# Mutating a minibinder against a PRC-barrel protein

The target is a PRC-barrel domain-containing protein from unclassified Euryarchaeota.

Target sequence: MARDPWLASGSARGPKSFKYAALVRPRVRAPRGPGRLGGRSAMAHRGPSIVGRSVVDSEGTEIGYVSREEPDFLVIGEGATGRLRLGRRFVQRIEDRVVLRGTALEMFTGLNVLDAQGEFVGIVRDTVEADDVLDSFIVEDEKGEMVNVMLEDVRSIGDWLELSVAQDALYEGG

Starting binder sequence: MYFRFDYRQATKMLNRYLNRNYGLRLSAKQWKEIIRFFRSELKRFRREGLPFTEADIERIARQAILRALRNRQ

Predicted complex (target, then binder):
Amino acid sequence: MARDPWLASGSARGPKSFKYAALVRPRVRAPRGPGRLGGRSAMAHRGPSIVGRSVVDSEGTEIGYVSREEPDFLVIGEGATGRLRLGRRFVQRIEDRVVLRGTALEMFTGLNVLDAQGEFVGIVRDTVEADDVLDSFIVEDEKGEMVNVMLEDVRSIGDWLELSVAQDALYEGG
Amino acid sequence: MYFRFDYRQATKMLNRYLNRNYGLRLSAKQWKEIIRFFRSELKRFRREGLPFTEADIERIARQAILRALRNRQ
């Protein structure tokens, strides 16, 4: 049950893939092989890492669950689709949950947004929360027009917000 | 036949609709209100297994805009 942080169903479930991961608890993927020593000792309560812990902003808005750690990022999400790399610089403290330094609005407003090809899309102006989970961003482009960017389409958040899709894919069917 | 719901596709349709069809200069806050309402309606469609069409997107978006304009108070 709680051993299911990595299960990525891989289905095209839009924002629910990370929102439902946060709400439903981590899912499971390929079974943990015997080489995963974490399952055979008295590590049941903490595990060997922070994998599986929820990530929340300073007001408790859930971003998702840690699926993997990298040097400069926490990887959040369940599998390839919807996987998000969140810069460690946003982390304030790590307890039962990973708590971020501020609200999603405070931390992410003003970030430049680049698409999957490295092209400038715009600047984050607001965040959208649904049921205490981060849903999406409102991004203002160079013309002053807004676009709603699903968290599922964000590859990483660090010094800038990087999309996993080209800008046109925010408007066109896939 | 089973219909599958896709929030990502619906979001693309909404982005296109708001930027092309209405021509309104909506603030980021108004966009936020529209999106929240839109998501709530899409949750209902998914929960009930209902398909959606572009006409459904237009109807929901129009309703969301009217709500956002009234709630500017």
């Amino acid at each position: 049950m709680a051993r299911d942080p990595w299960l990525a169903s891989g289905s095209a479930r839009g924002p629910k893939s990370f929102k439902y991961a946060a709400l439903v608890r981590p899912r499971v993927r390929a079974p943990r092989g015997p080489g995963r020593l974490g399952g055979r000792s008295a590590m049941a309560h903490r595990g060997p890492s922070i994998v599986g812990r929820s990530v929340v902003d300073s007001e408790g808005t859930e971003i998702g669950y840690v699926s993997r750690e990298e040097p400069d990022f926490l990887v959040i999400g369940e599998g390839a689709t919807g996987r998000l790399r969140l810069g460690r610089r946003f982390v304030q403290r790590i307890e039962d949950r990973v708590v971020l330094r501020g609200t999603a609005l405070e931390m992410f407003t003003g970030l430049n947004v680049l698409d999957a090809q490295g092209e400038f899309v715009g600047i984050v102006r607001d965040t959208v929360e649904a049921d205490d989970v981060l849903d999406s961003f409102i991004v203002e482009d160079e013309k002053g027009e807004m676009v709603n960017v699903m968290l599922e389409d964000v590859r990483s958040i660090g010094d800038w917000l990087e999309l996993s899709v080209a800008q046109d894919a925010l408007y066109e069917g896939g | 036949m089973y219909f599958r719901f896709d929030y990502r596709q619906a979001t693309k349709m909404l982005n296109r609709y708001l930027n092309r069809n209405y021509g309104l200069r909506l603030s980021a806050k108004q966009w936020k209100e529209i999106i929240r309402f839109f998501r709530s309606e899409l949750k209902r469609f998914r929960r009930e297994g209902l398909p959606f069409t572009e006409a459904d997107i237009e109807r929901i978006a129009r309703q969301a805009i009217l709500r956002a304009l009234r709630n500017r108070q």

Every structure and binding outcome here is a computed prediction, with no affinity measurement behind it.

## T11R+N15D

Q: What happens when T11R+N15D adds opposite charges to the binder's first helix?

A: The score is about level, so the starting design remains the parent sequence. Where T11 rests against target N148 and M150, R11 keeps M150, hydrogen-bonds to N148 and forms a salt bridge with D135. D15, however, loses N15's hydrogen bonds to the target backbone at N148 and L170, and the binder shifts. Gains and losses may cancel.

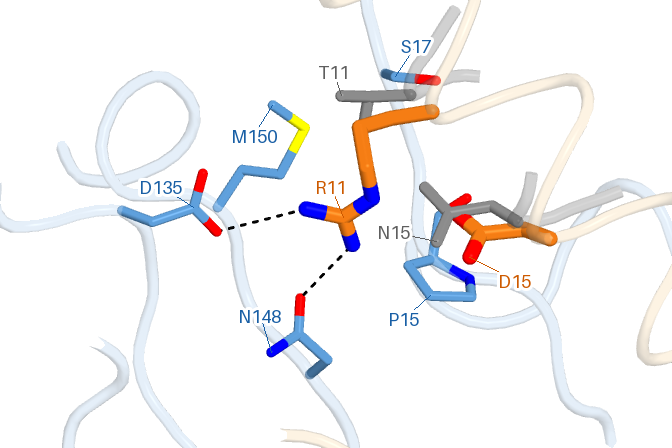
T11R+N15D near target D135, N148 and M150, with the old binder laid onto the new pose, old side chains gray, new ones orange and target residues blue. Throughout, dashed lines are the polar contacts of just the one model drawn; the description keeps to bonds found in a majority of the models.

## K43E

Q: Does reversing a charge in the binder's second helix, K43E, matter?

A: Predicted binding is essentially unchanged, and the mutation is not kept. K43 forms a salt bridge with target D131, while E43 finds no steady partner. That bridge appears dispensable.

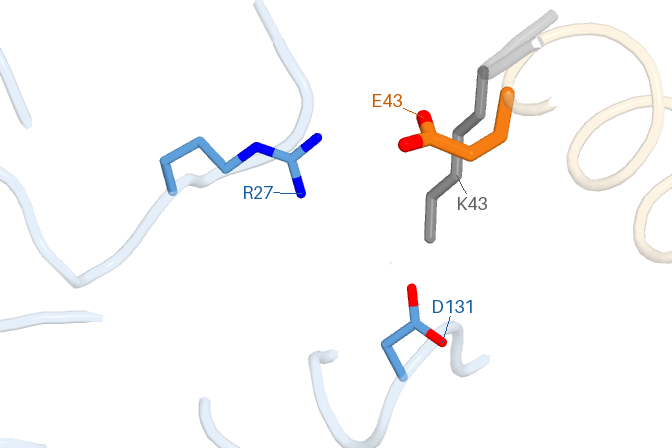
K43E with target R27 and D131.

## N19R

Q: What does N19R do in the first helix?

A: It is predicted to improve binding and joins the parent sequence. N19 hydrogen-bonds to the backbone of target M146, whereas R19 lies against Y171. Contact between the long arginine side chain and the tyrosine may outweigh both the lost bond and the nearby positive charge of target K143.

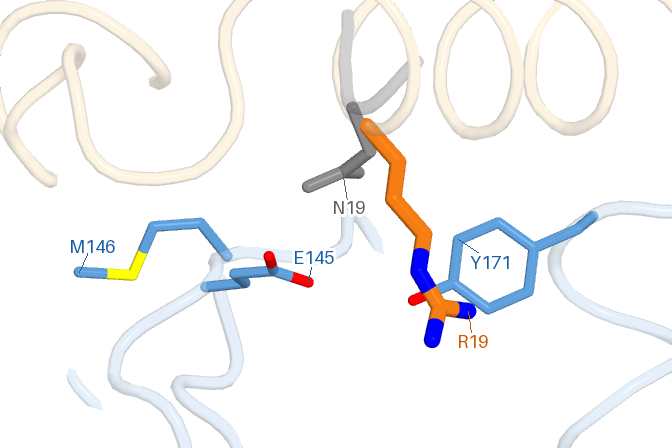
N19R with target E145, M146 and Y171.

## R39T

Q: How does R39T, a shorter side chain in the second helix, fare?

A: The variant is far inferior by the score and is dropped. In the parent sequence, R39 pairs with target D135, hydrogen-bonds to N148 and touches M150. Threonine is uncharged and probably too short to do the same, although the variant has no reliable bound structure to inspect.

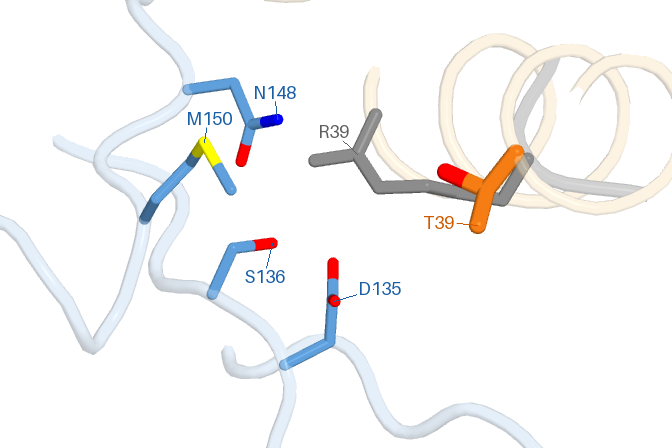
R39T with target D135, N148 and M150.

## L26F+K43M

Q: What follows from L26F+K43M, in the binder's connecting loop and second helix?

A: The pair is predicted to impair binding severely and is discarded. Beforehand, L26 only grazes target M146 and K43 pairs with D131; afterward, the binder cannot be placed with confidence. Since K43E gives up the same bridge harmlessly, suspicion falls on the bulky phenylalanine, but neither mutation is tested alone.

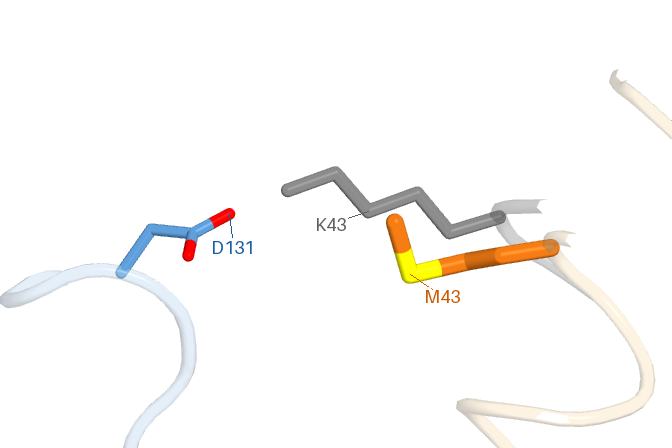
K43M with target D131.

## K12V+K32N

Q: What if K12V+K32N replaces a lysine in each of these helices?

A: By the score, this variant is far inferior, and the parent sequence stands. K12 lies along target A169 to E172 and hydrogen-bonds to the A169 backbone. K32 forms salt bridges with target D126 and E129 and bonds to the T127 backbone. Shorter, neutral side chains plausibly lose these interactions, but no dependable pose emerges, and the blame cannot be divided.

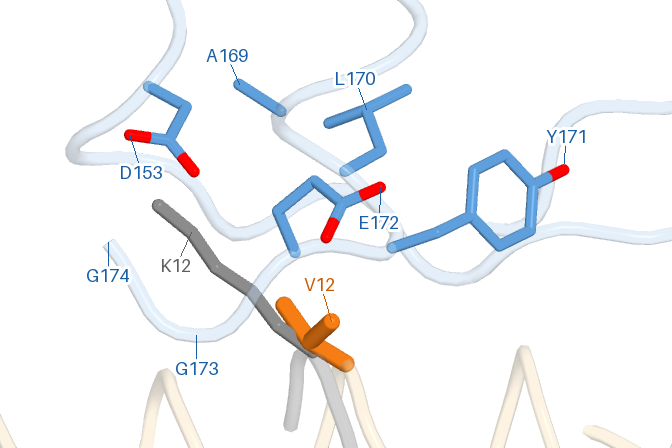
K12V, laid onto the earlier design's pose, with target D153 and A169 to G174.

## L26E+K43R

Q: How does L26E+K43R, which puts an acid in the loop, compare?

A: It is inferior by the score and is not kept. R43 preserves the salt bridge to target D131, while E26 loses leucine's faint contact with M146. Such small changes do not explain the result. Leucine might help shape the binder's own loop, which would fit both variants that replace it.

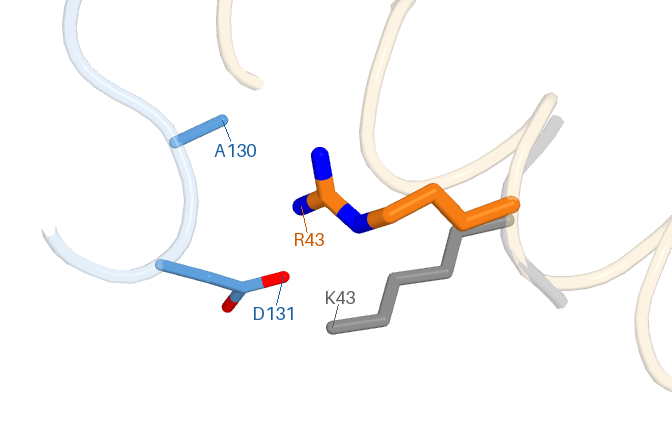
K43R with target A130 and D131.

## R8Y+R36A

Q: What is the effect of R8Y+R36A, which takes an arginine from each of the first two helices?

A: Predicted binding holds steady, and the parent sequence stays. Y8 trades salt bridges with target E152 and D153 for packing across M150, E152 and D153, plus a hydrogen bond to D153. Binder K12 also picks up a bridge to D153. Meanwhile, target E129 loses its bridges to binder positions 36 and 32, which may offset any gain.

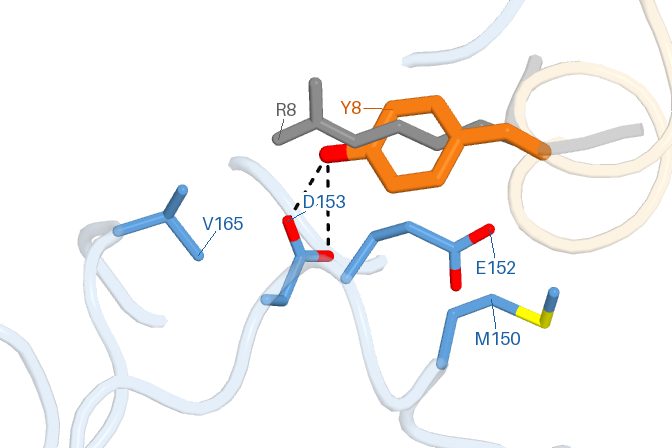
R8Y with target M150, E152, D153 and V165.

## R19N+R39M

Q: What happens with R19N+R39M, which restores the original residue at binder position 19?

A: This combination is predicted to impair binding and is set aside. N19 only brushes target E145 and Y171. M39 rests against target A130 and D135 but lacks arginine's salt bridge to D135 and hydrogen bond to N148. Because the variant also undoes an earlier gain, the cost of methionine itself is unclear.

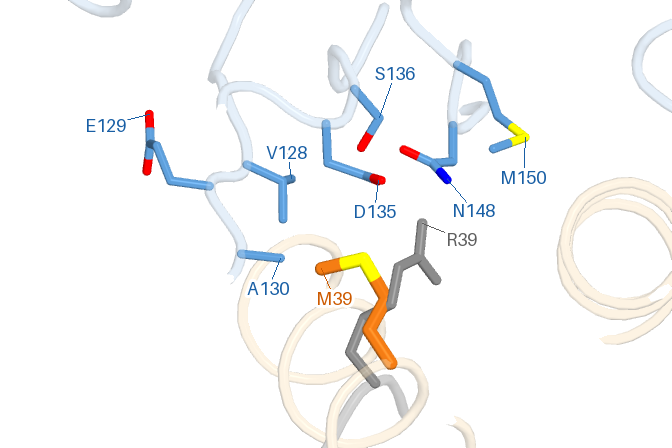
R39M with target A130, D135, N148 and M150.

## K12R+K43E

Q: What does K12R+K43E do, pairing a conservative first-helix mutation with the earlier charge reversal?

A: The variant is superior by the score, and both mutations enter the parent sequence. R12 retains lysine's contacts along target A169 to E172 and adds a salt bridge to D153. E43 gives up target D131 and only skims Y20, and the pose shifts. Arginine's broad charged tip is the likelier source of the gain, since K43E alone is neutral, though that test uses a different parent sequence.

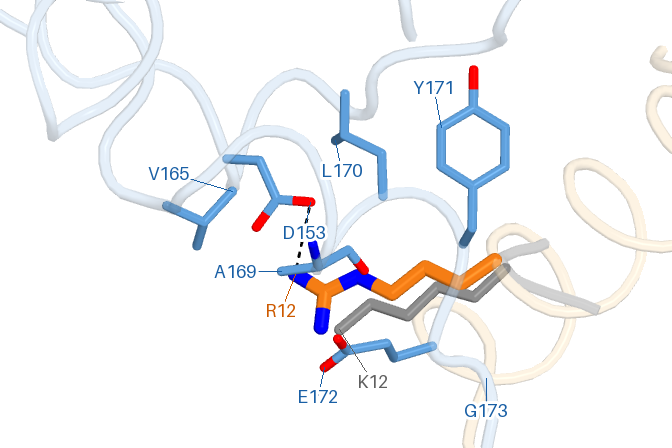
K12R with target D153 and A169 to G173, the old binder laid onto the new pose.

## N15L

Q: How does N15L, a hydrophobic replacement of similar size in the first helix, perform?

A: It is predicted to impair binding greatly, so N15 stays. Asparagine sits among target V147, N148 and Y171 and hydrogen-bonds to the backbone of N148 and L170. Leucine cannot make those bonds, and the variant has no trustworthy placement. Leaving backbone groups buried without partners may be the problem; polar aspartate is tolerated here, at least alongside T11R.

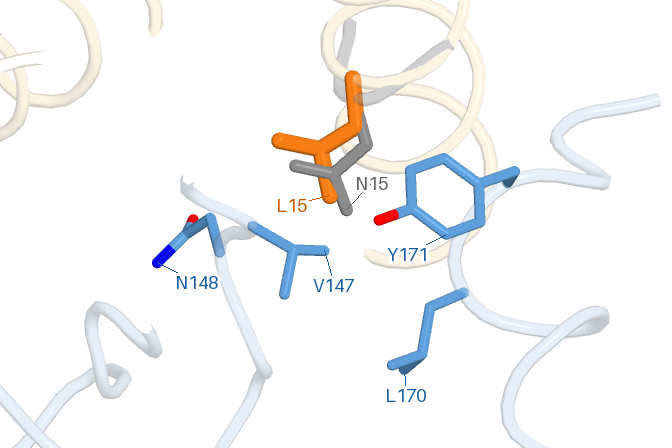
N15L, laid onto the earlier design's pose, with target V147, N148, L170 and Y171.

## R12N+R19H

Q: What if R12N+R19H replaces both newly acquired arginines?

A: The score barely moves, and the arginines are retained. N12 loses the bridge to target D153 but hydrogen-bonds to the backbone of A169 and E172. H19 keeps the contact with target Y171 and adds a hydrogen bond to E145. New polar contacts seem able to compensate for lost charge.

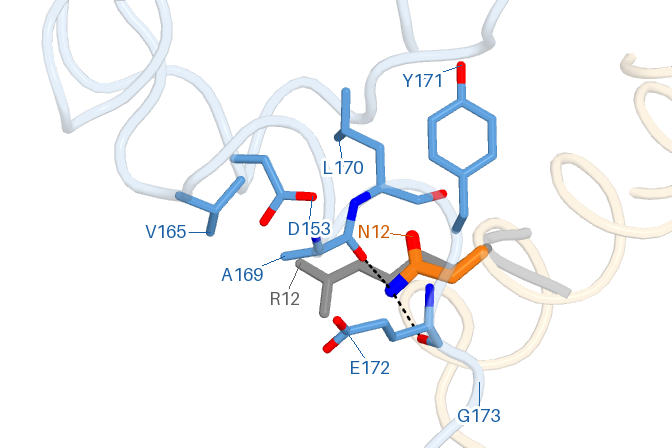
R12N with target D153 and A169 to G173.

## L24S

Q: What does L24S, a small polar residue in the binder's loop, change?

A: The mutation is predicted to improve binding and is carried forward. Serine touches target G144 and E145 just as leucine does, but the binder repositions. R19 gains a salt bridge to target D141 and contact with E145, and R8 reaches target M150, while K32 leaves target I138. The smaller side chain may let the first helix settle more favorably.

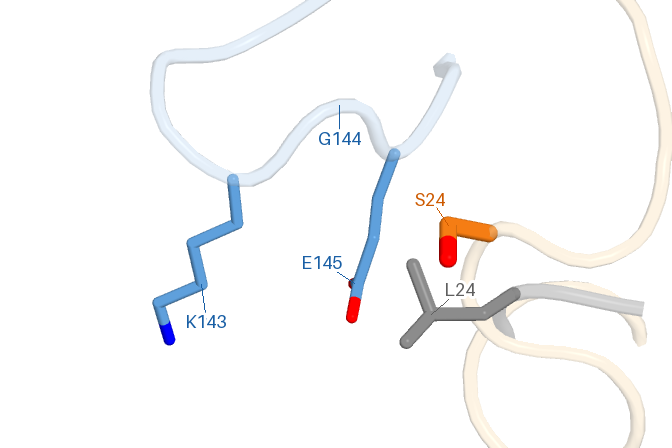
L24S with target K143, G144 and E145.

## M13L

Q: Does M13L, a hydrophobic swap in the first helix, make a difference?

A: The variant is comparable by the score and is not adopted. Either side chain touches target G173. Binder R16 loses its hydrogen bond to the target Y171 backbone and R36 its bridge to target E129, suggesting that neither interaction is critical.

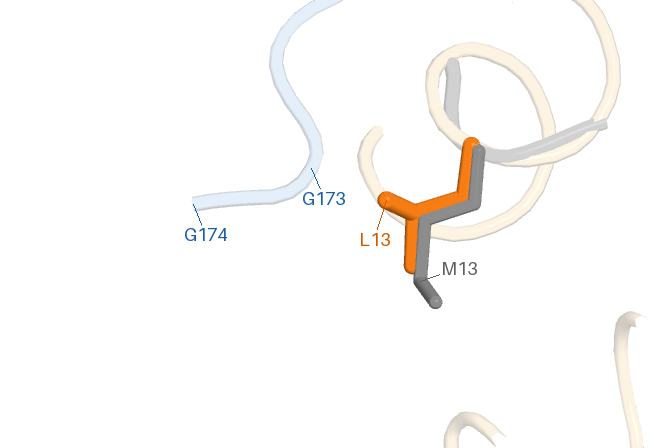
M13L with target G173 and G174.

## T11V+M13S

Q: How does T11V+M13S, which moves a hydroxyl along the first helix, turn out?

A: The result is inferior by the score, leaving the parent sequence in place. V11 keeps threonine's contacts with target N148 and M150, while S13 scarcely reaches G173 and G174. Farther along, binder R19 loses its bridge to target D141, its packing against E145 and its bond to the M146 backbone. These indirect losses may explain the decline, but either mutation could cause them.

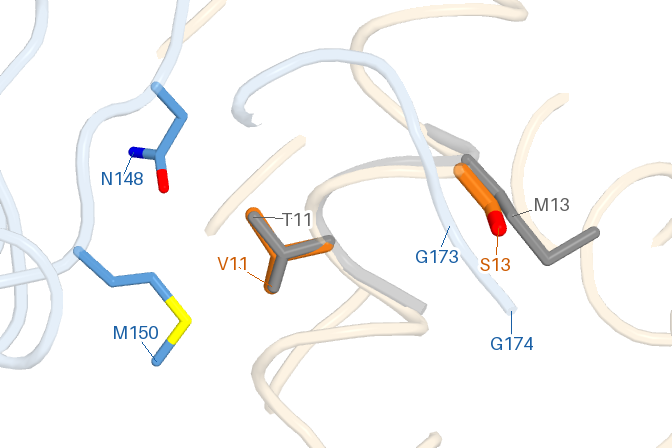
T11V+M13S with target N148, M150, G173 and G174.

## R16K

Q: What comes of R16K, which preserves a positive charge in the first helix?

A: Predicted binding is about the same, and R16 stays. Lysine loses the hydrogen bond to the backbone of target Y171 and makes only glancing contact there. As with M13L, that bond appears to matter little.

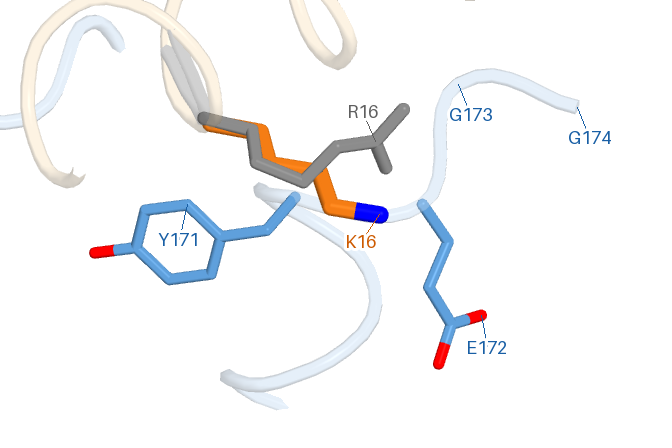
R16K with target Y171 to G174.

## The resulting design: K12R+N19R+L24S+K43E

The best design carries K12R+N19R+L24S+K43E. It is far superior to the starting design by the score, and its interface is predicted with confidence.

Final binder sequence: MYFRFDYRQATRMLNRYLRRNYGSRLSAKQWKEIIRFFRSELERFRREGLPFTEADIERIARQAILRALRNRQ

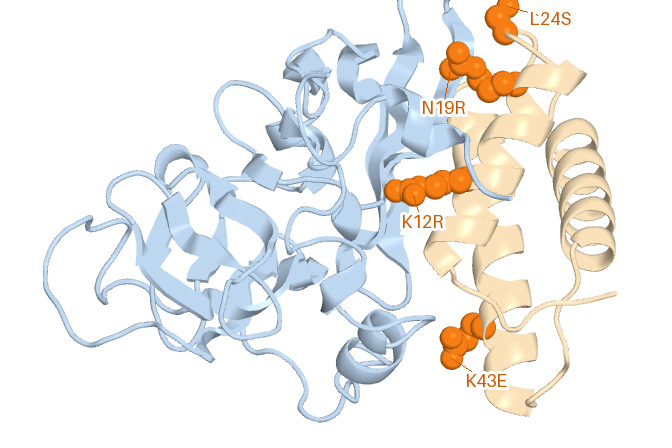
The final complex, with the target pale blue, the binder pale orange and the side chains of K12R+N19R+L24S+K43E as orange spheres.

## What this target wants from a binder

The predictions favor two contacting helices that offer positive side chains to the target's acids and hydrogen bonds to its backbone. On the first helix, that means asparagine at 15 for the backbone of target N148 and L170, arginine at 12 for D153 and A169 to E172, and arginine at 19 for D141, E145 and Y171. Asparagine at 12 with histidine at 19 is a comparable pair where tested. Binder position 8 meets target E152 and D153 with arginine, though tyrosine is tolerated alongside R36A.

On the second helix, the predictions favor arginine at 39 for target D135 and N148. Binder K32 engages target D126 and E129, while W31 and I35, never mutated here, supply hydrophobic packing around target V128, I138 and M146. Position 43 needs no salt bridge, and in the loop, serine is preferred to leucine at 24.

The clearest mutations to avoid are N15L and R39T. Replacing L26, shortening positions 12 and 32 together, and T11V+M13S also accompany poorer predicted binding, although that evidence comes only from paired mutations.